Side-chain changes in a minibinder against an acetyltransferase

A tryptophan on a helix of the target, an acetyltransferase, lay at the centre of this site, where both helices of an 81-residue minibinder met it. All structures here were computed, and each outcome reflects a prediction about the interface rather than a measurement.

Target sequence: MSIFETPALALSDVLSVNVRWYRFWLADARAESPRIADATSTPDEMPDDARYYLTRDGQSGFGVAADGTLIGLFSRVKGRGASLVQAAIDRGAVSLDCFDGFLPGYYAGFGFQETERVANWTPGGPDVVFMSLRV

Starting binder: RRSVREEVRSLLDRIAERLGFKMRSRIDLEADGRSATMRVVITELDPAHAPSAEDISRIHIQVAARLAQAYPDSRAEVIAR

Predicted structure:
Amino acid sequence: MSIFETPALALSDVLSVNVRWYRFWLADARAESPRIADATSTPDEMPDDARYYLTRDGQSGFGVAADGTLIGLFSRVKGRGASLVQAAIDRGAVSLDCFDGFLPGYYAGFGFQETERVANWTPGGPDVVFMSLRV
Amino acid sequence: RRSVREEVRSLLDRIAERLGFKMRSRIDLEADGRSATMRVVITELDPAHAPSAEDISRIHIQVAARLAQAYPDSRAEVIAR
Repeated sequence: MSIFETPALALSDVLSVNVRWYRFWLADARAESPRIADATSTPDEMPDDARYYLTRDGQSGFGVAADGTLIGLFSRVKGRGASLVQAAIDRGAVSLDCFDGFLPGYYAGFGFQETERVANWTPGGPDVVFMSLRV
Repeated sequence: RRSVREEVRSLLDRIAERLGFKMRSRIDLEADGRSATMRVVITELDPAHAPSAEDISRIHIQVAARLAQAYPDSRAEVIAR
């Protein structure tokens, strides 16, 4: 997928940010979107020693933990998923976890493979699927 | 429906509150069709709780991004004093 168009890509380009600014925009996104809130840890749970990135407009972002785990991927803007995942891989992401459903198949398109699956601690919830680029 | 000025006002207020900056801000917007120039002047009220140069740069990026969504031919300035 092409990730570059003139104005939209300028707004969707990722920049390295300190964790305070990442937490600010993550909190904003979680407050406005139950889907984002359900799929991400709270701002306070995001580790201090990960590397954090936001799009220029602050509407999308992610972190890459020291061990290469993609964390805190969110987007309030439709259509950015592929560019964000690729940006995370470019920044050293090699693994992730997600809820079962649409996402494992989506991440498989980038080369992630399921490595482990655990039951959701909430009865009836989707399994937690762990995936890695290097299996 | 909020104007871009109101949205930037809201953004600056949330930034100050959540990141703990003691600051006052003023927004001057001049818009003409698809063009706009916005100038944000931030007055630091307490040096111990002032935004750093990095924080001002981040605010500038966010203000510029929001202005660009509303006005394709736009320019934003953020000045701290």

That tryptophan, Trp21, shared its target helix with Arg20, Phe24, Trp25 and Asp28. The binder's first helix laid Leu11, Ile15 and Leu19 against the aromatic rings, while its Arg14 and Arg18 formed salt bridges with target Asp28. Its second helix ran past Trp21 to the target loop spanning Arg56 to Gly58.

1. Changing Arg58 to Leu in the binder's second helix gave higher predicted affinity. The arginine had rested against target Trp21; leucine kept that contact and added target Val17, so a nonpolar side chain probably suited this greasy patch. The binder shifted, bringing its Leu19 against target Arg20 and its Gln62 against target Trp21. Binder Asp55 lost its salt bridge to target Arg20, and Gln62 its hydrogen bond to the backbone of target Arg56. Leu58 was carried forward.

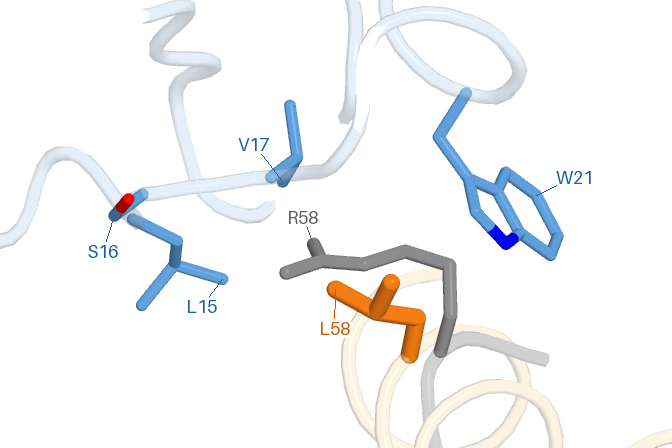
Binder Arg58 (gray) to Leu (orange), with target Leu15, Ser16, Val17 and Trp21 in blue. Each close-up shows one of several predicted models, with close polar atoms joined by dashes; a bond that most other predictions lack is treated as absent in the text.

2. With Ala65 changed to Lys in the second helix, the binder was predicted to bind far worse than the best design so far. Alanine had sat against target Asp57. Lysine might have paired with that acid, but the variant could not be placed reliably on the target, perhaps because a long side chain lacked room.

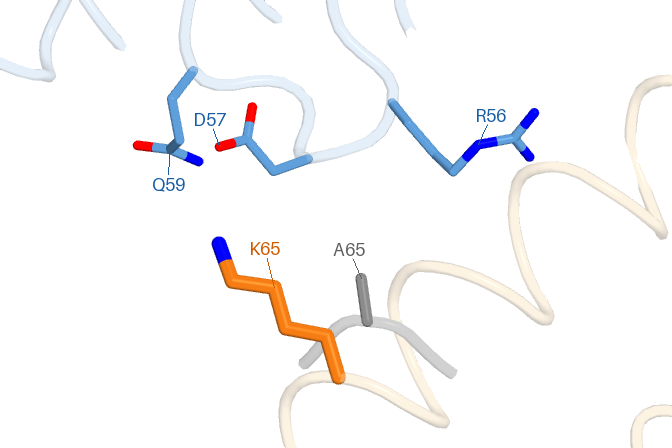
Binder Ala65 to Lys, with target Arg56, Asp57 and Gln59.

3. Leu19 to Glu, in the binder's first helix, made predicted affinity much lower. Leucine had covered target Arg20 and Trp21, whereas glutamate yielded no dependable model of the complex. A charge beside the indole ring may have cost more than the nearby arginine could repay.

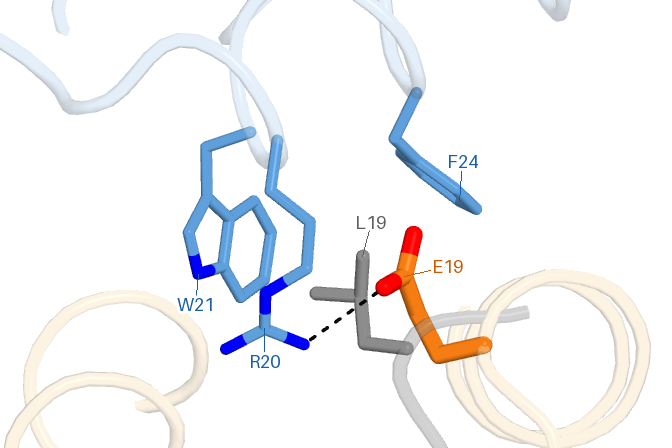
Binder Leu19 to Glu, with target Arg20, Trp21 and Phe24.

4. Ile15 to Tyr, in the binder's first helix, left predicted affinity about the same. Tyrosine touched target Trp21 and Phe24, as isoleucine had. Binder Phe21 reached target Trp21 while binder Leu11 left target Phe24, possibly an even trade. Ile15 stayed.

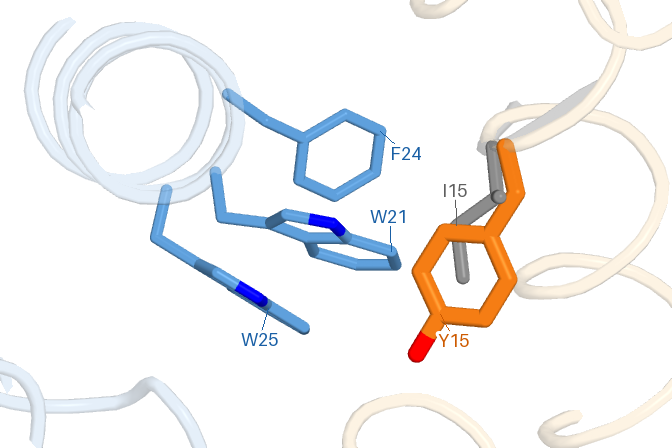
Binder Ile15 to Tyr, with target Trp21, Phe24 and Trp25.

5. The variant with Glu54 changed to Asp, in the second helix, was predicted to bind about as well as the best design so far. Glutamate had only grazed target Asn18, and the shorter aspartate made no lasting contact, so there was apparently little to lose. The change was not kept.

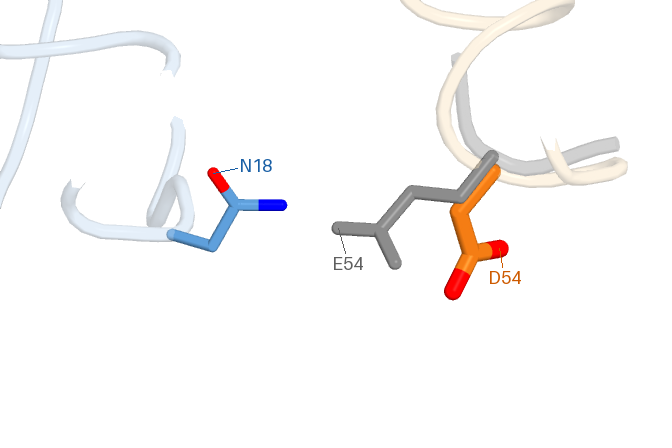
Binder Glu54 to Asp, with target Asn18.

6. When binder Ile15 became Thr, predicted affinity was far lower. Threonine still met target Trp21 but no longer Phe24, although binder Ala65 gained contact with target Arg56. A small, polar side chain was probably a poor cover for these rings.

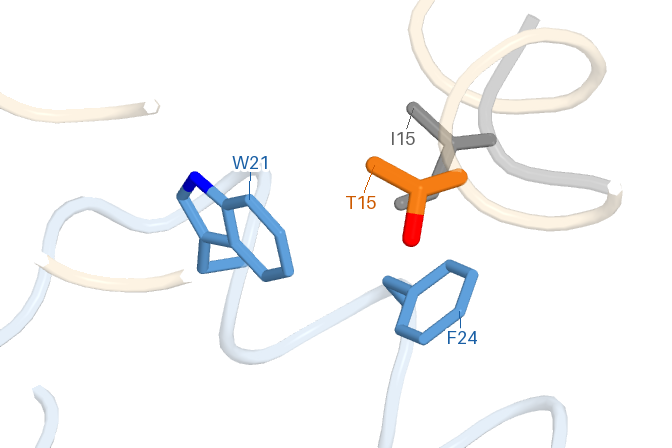
Binder Ile15 to Thr, with target Trp21 and Phe24.

7. Binder Leu19 to Ala produced a variant predicted to bind much worse. No trustworthy bound arrangement emerged. Since alanine carries no charge, the result suggested that leucine's bulk against target Arg20 and Trp21 mattered in itself.

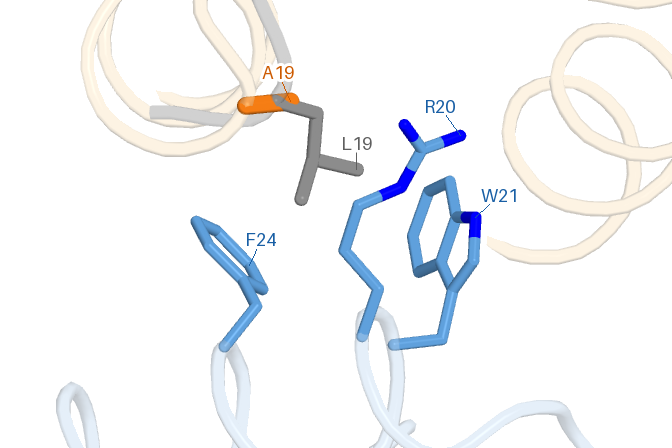
Binder Leu19 to Ala, with target Arg20, Trp21 and Phe24.

8. Two binder changes, Leu19 to Met and Leu58 to Glu, together gave much lower predicted affinity. Methionine kept target Arg20 and Trp21 and added Phe24, while glutamate kept Trp21 but lost Val17. Binder Asp55 regained its salt bridge, and binder Gln62 traded its Trp21 contact and a hydrogen bond to target Trp25 for bonds to the target loop's backbone. A charge on the nonpolar patch was a plausible cause, but neither change was tested alone.

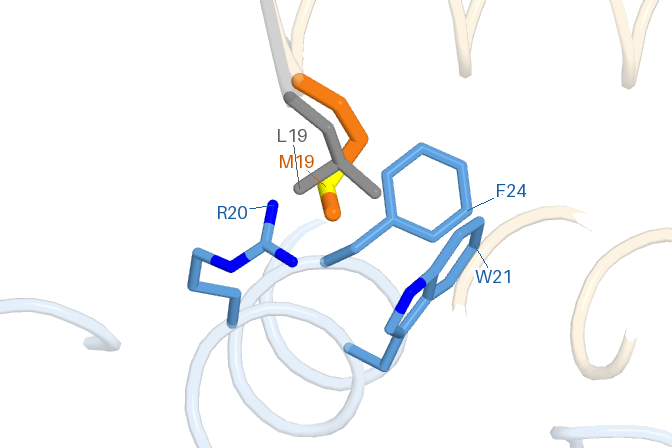
Binder Leu19 to Met, with target Arg20, Trp21 and Phe24.

9. After Arg18 was changed to Glu in the first helix, the binder was predicted to bind far worse. Glutamate still lay against target Phe24, but the salt bridge to target Asp28 was gone, and binder Gln62 slipped off target Trp21. Reversing the charge probably turned an attraction into a repulsion.

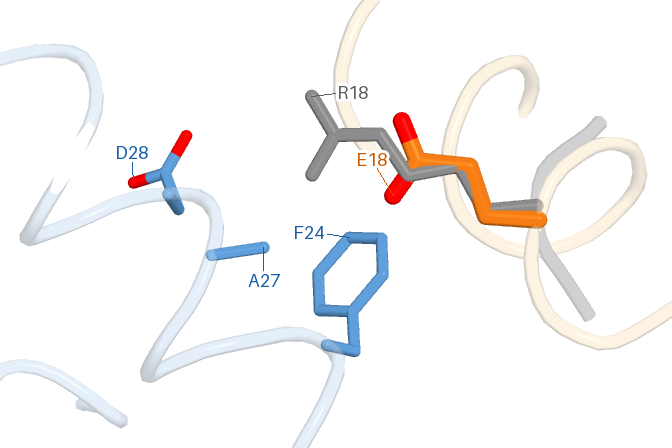
Binder Arg18 to Glu, with target Phe24, Ala27 and Asp28.

10. Arg14 to Tyr and Gln62 to Tyr, one in each binder helix, lowered predicted affinity. Tyr14 touched target Phe24 and Asp28 but could not form arginine's salt bridge. Binder Arg18 lost its bridge too, and binder Leu11 left Phe24. Tyr62 kept both target tryptophans and reached the loop from Arg56 to Gly58, without glutamine's hydrogen bond to Trp25. The lost charge pairs may have been responsible, though the two changes could not be separated.

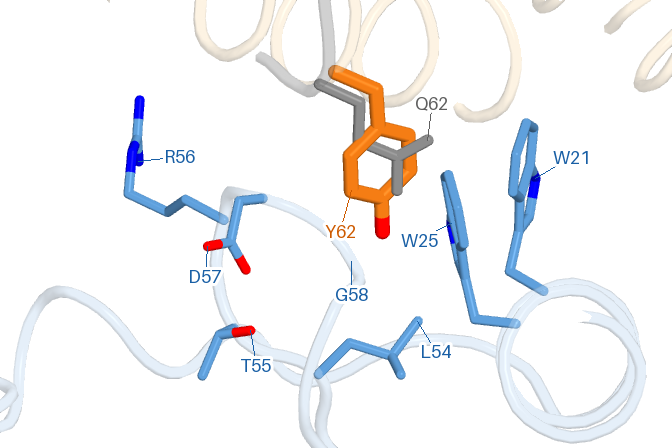
Binder Gln62 to Tyr, with target Trp21, Trp25 and Leu54 through Gly58.

11. With binder Arg14 changed to Ile, predicted affinity was much lower. Contact with target Phe24 survived, but neither position 14 nor binder Arg18 now bridged to target Asp28. Nonpolar contact alone seemed unable to replace the charge pairing.

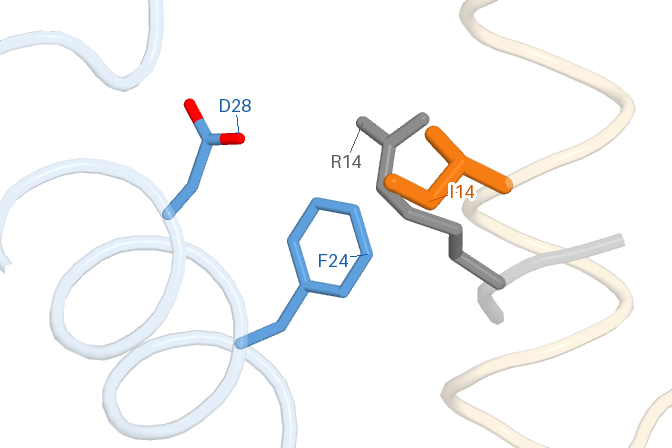
Binder Arg14 to Ile, with target Phe24 and Asp28.

12. The variant carrying Ala65 to Met was predicted to bind much worse. Methionine reached beyond target Asp57 to Ile3 and Arg56. However, binder Ile61 lost target Leu15, and binder Gln62 exchanged its Trp21 contact and Trp25 hydrogen bond for a bond to the target's Arg56 backbone. As with lysine, extra bulk here appeared to disturb the fit.

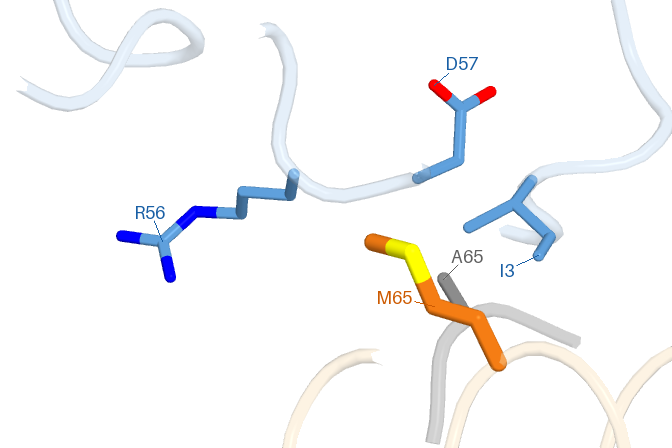
Binder Ala65 to Met, with target Ile3, Arg56 and Asp57.

13. Changing binder Ile15 to Val made no real difference to predicted affinity. Valine preserved the contacts with target Trp21 and Phe24. It is about the size of threonine, which pointed to polarity as the problem in variant 6. Ile15 was again retained.

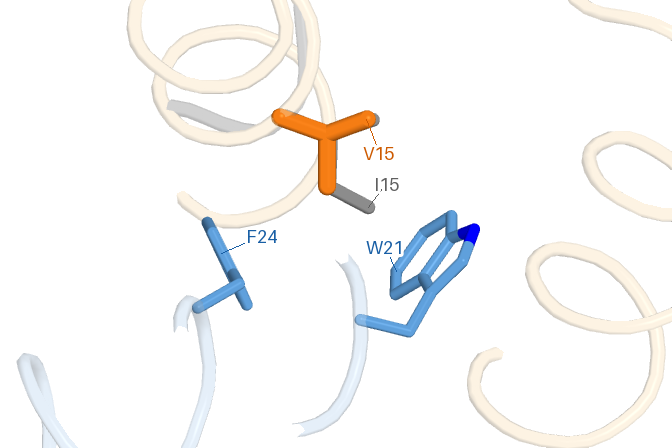
Binder Ile15 to Val, with target Trp21 and Phe24.

14. Glu54 to Trp with Gln62 to Lys, both in the binder's second helix, resulted in far lower predicted affinity. Trp54 met target Leu15 in place of Asn18. Lys62 left target Trp21, lay against Phe24 and Trp25, and paired with Asp28, but came near the like charge of target Arg76. The binder shifted: its Arg18 lost the Asp28 bridge, its Leu11 left Trp25, and its Ile61 moved from target Leu15 to Trp25. Lysine may have competed for the acid, although neither change was isolated.

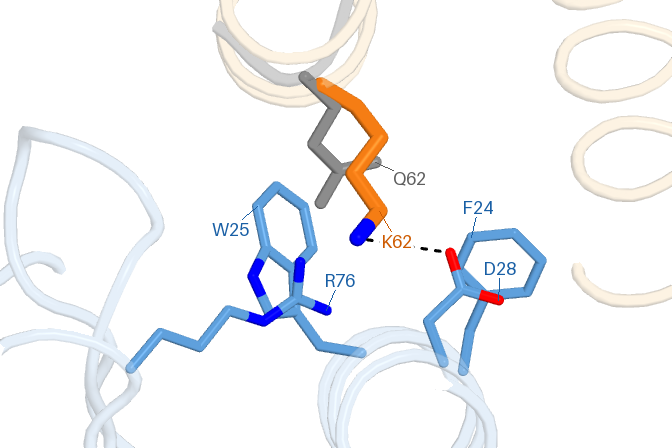
Binder Gln62 to Lys, with the old binder laid onto the new pose, near target Phe24, Trp25, Asp28 and Arg76.

15. When binder Leu11 became Met and Glu54 became Ala, predicted affinity was essentially unchanged. Methionine held target Trp25 but not Phe24, and alanine gave up a marginal contact with target Asn18. Both positions seemed to allow some latitude, and neither change was kept.

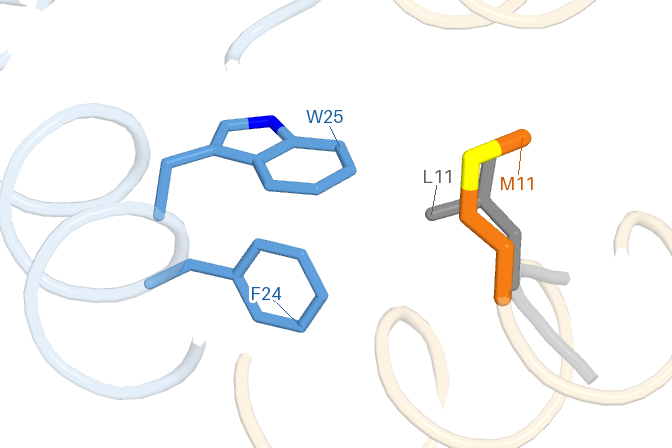
Binder Leu11 to Met, with target Phe24 and Trp25.

16. With Leu58 changed to His, the binder was predicted to bind worse. Histidine kept target Trp21 and hydrogen-bonded to Trp25, but lost Val17. The binder shifted and its contacts reverted toward the starting pattern: Asp55 and Gln62 regained their bonds to target Arg20 and Arg56, while binder Leu19 left Arg20 and Gln62 lost its Trp21 contact and Trp25 bond. Added polar bonds apparently did not make up for leucine's fit.

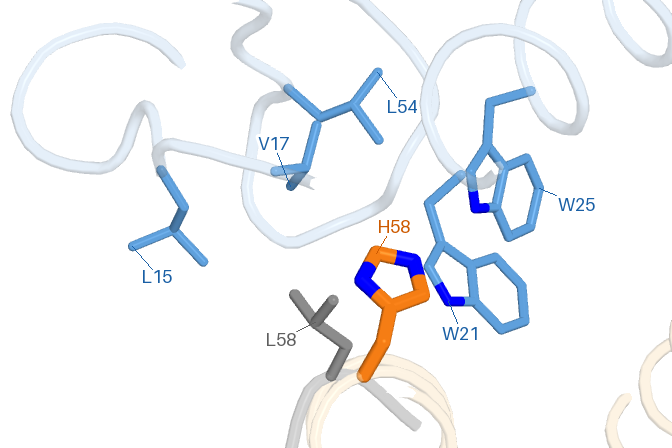
Binder Leu58 to His, with target Leu15, Val17, Trp21 and Trp25.

17. Arg26 to Glu, in the binder's first strand, together with Gln62 to Phe gave higher predicted affinity. Position 26 had no persistent target contact before or after. Phenylalanine gave up the hydrogen bond to target Trp25 but lay against Trp21, Trp25, Arg56 and Gly58. An aromatic ring beside the tryptophans was the likelier explanation, though a contribution from Glu26 could not be excluded. Both changes were kept.

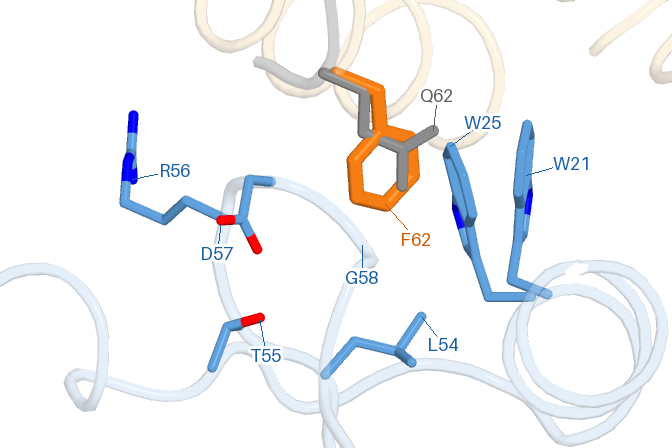
Binder Gln62 to Phe, with target Trp21, Trp25 and Leu54 through Gly58.

Variant 17 was the best design overall. It combined Arg26 to Glu, Arg58 to Leu and Gln62 to Phe, and was predicted to bind far better than the starting binder.

Final binder: RRSVREEVRSLLDRIAERLGFKMRSEIDLEADGRSATMRVVITELDPAHAPSAEDISLIHIFVAARLAQAYPDSRAEVIAR

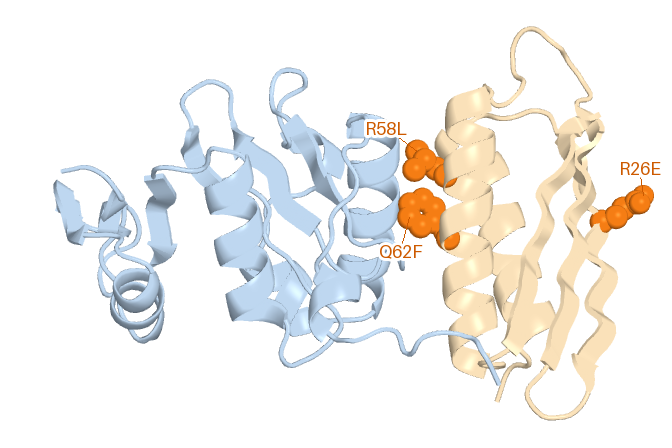
The final complex, with the target pale blue, the binder pale orange and side chains that differ from the start as orange spheres.

Against this target, the predictions favored nonpolar cover for Trp21, Phe24 and Trp25, bordered by positive charge facing Asp28. On the binder's first helix, that meant leucine at 19, a residue at 15 that reached both Trp21 and Phe24 (Ile, Val or Tyr), and arginines at 14 and 18. On the second, it meant leucine at 58, a small alanine at 65 and probably phenylalanine at 62, which was tested only alongside Glu26. Binder positions 11 and 54 tolerated modest changes.

The predictions disfavored replacing either arginine, shortening or charging Leu19, placing threonine at 15 or a polar residue at 58, and adding a long side chain at 65. New contacts tended not to help when they came at the expense of the existing nonpolar fit or the salt bridges to target Asp28.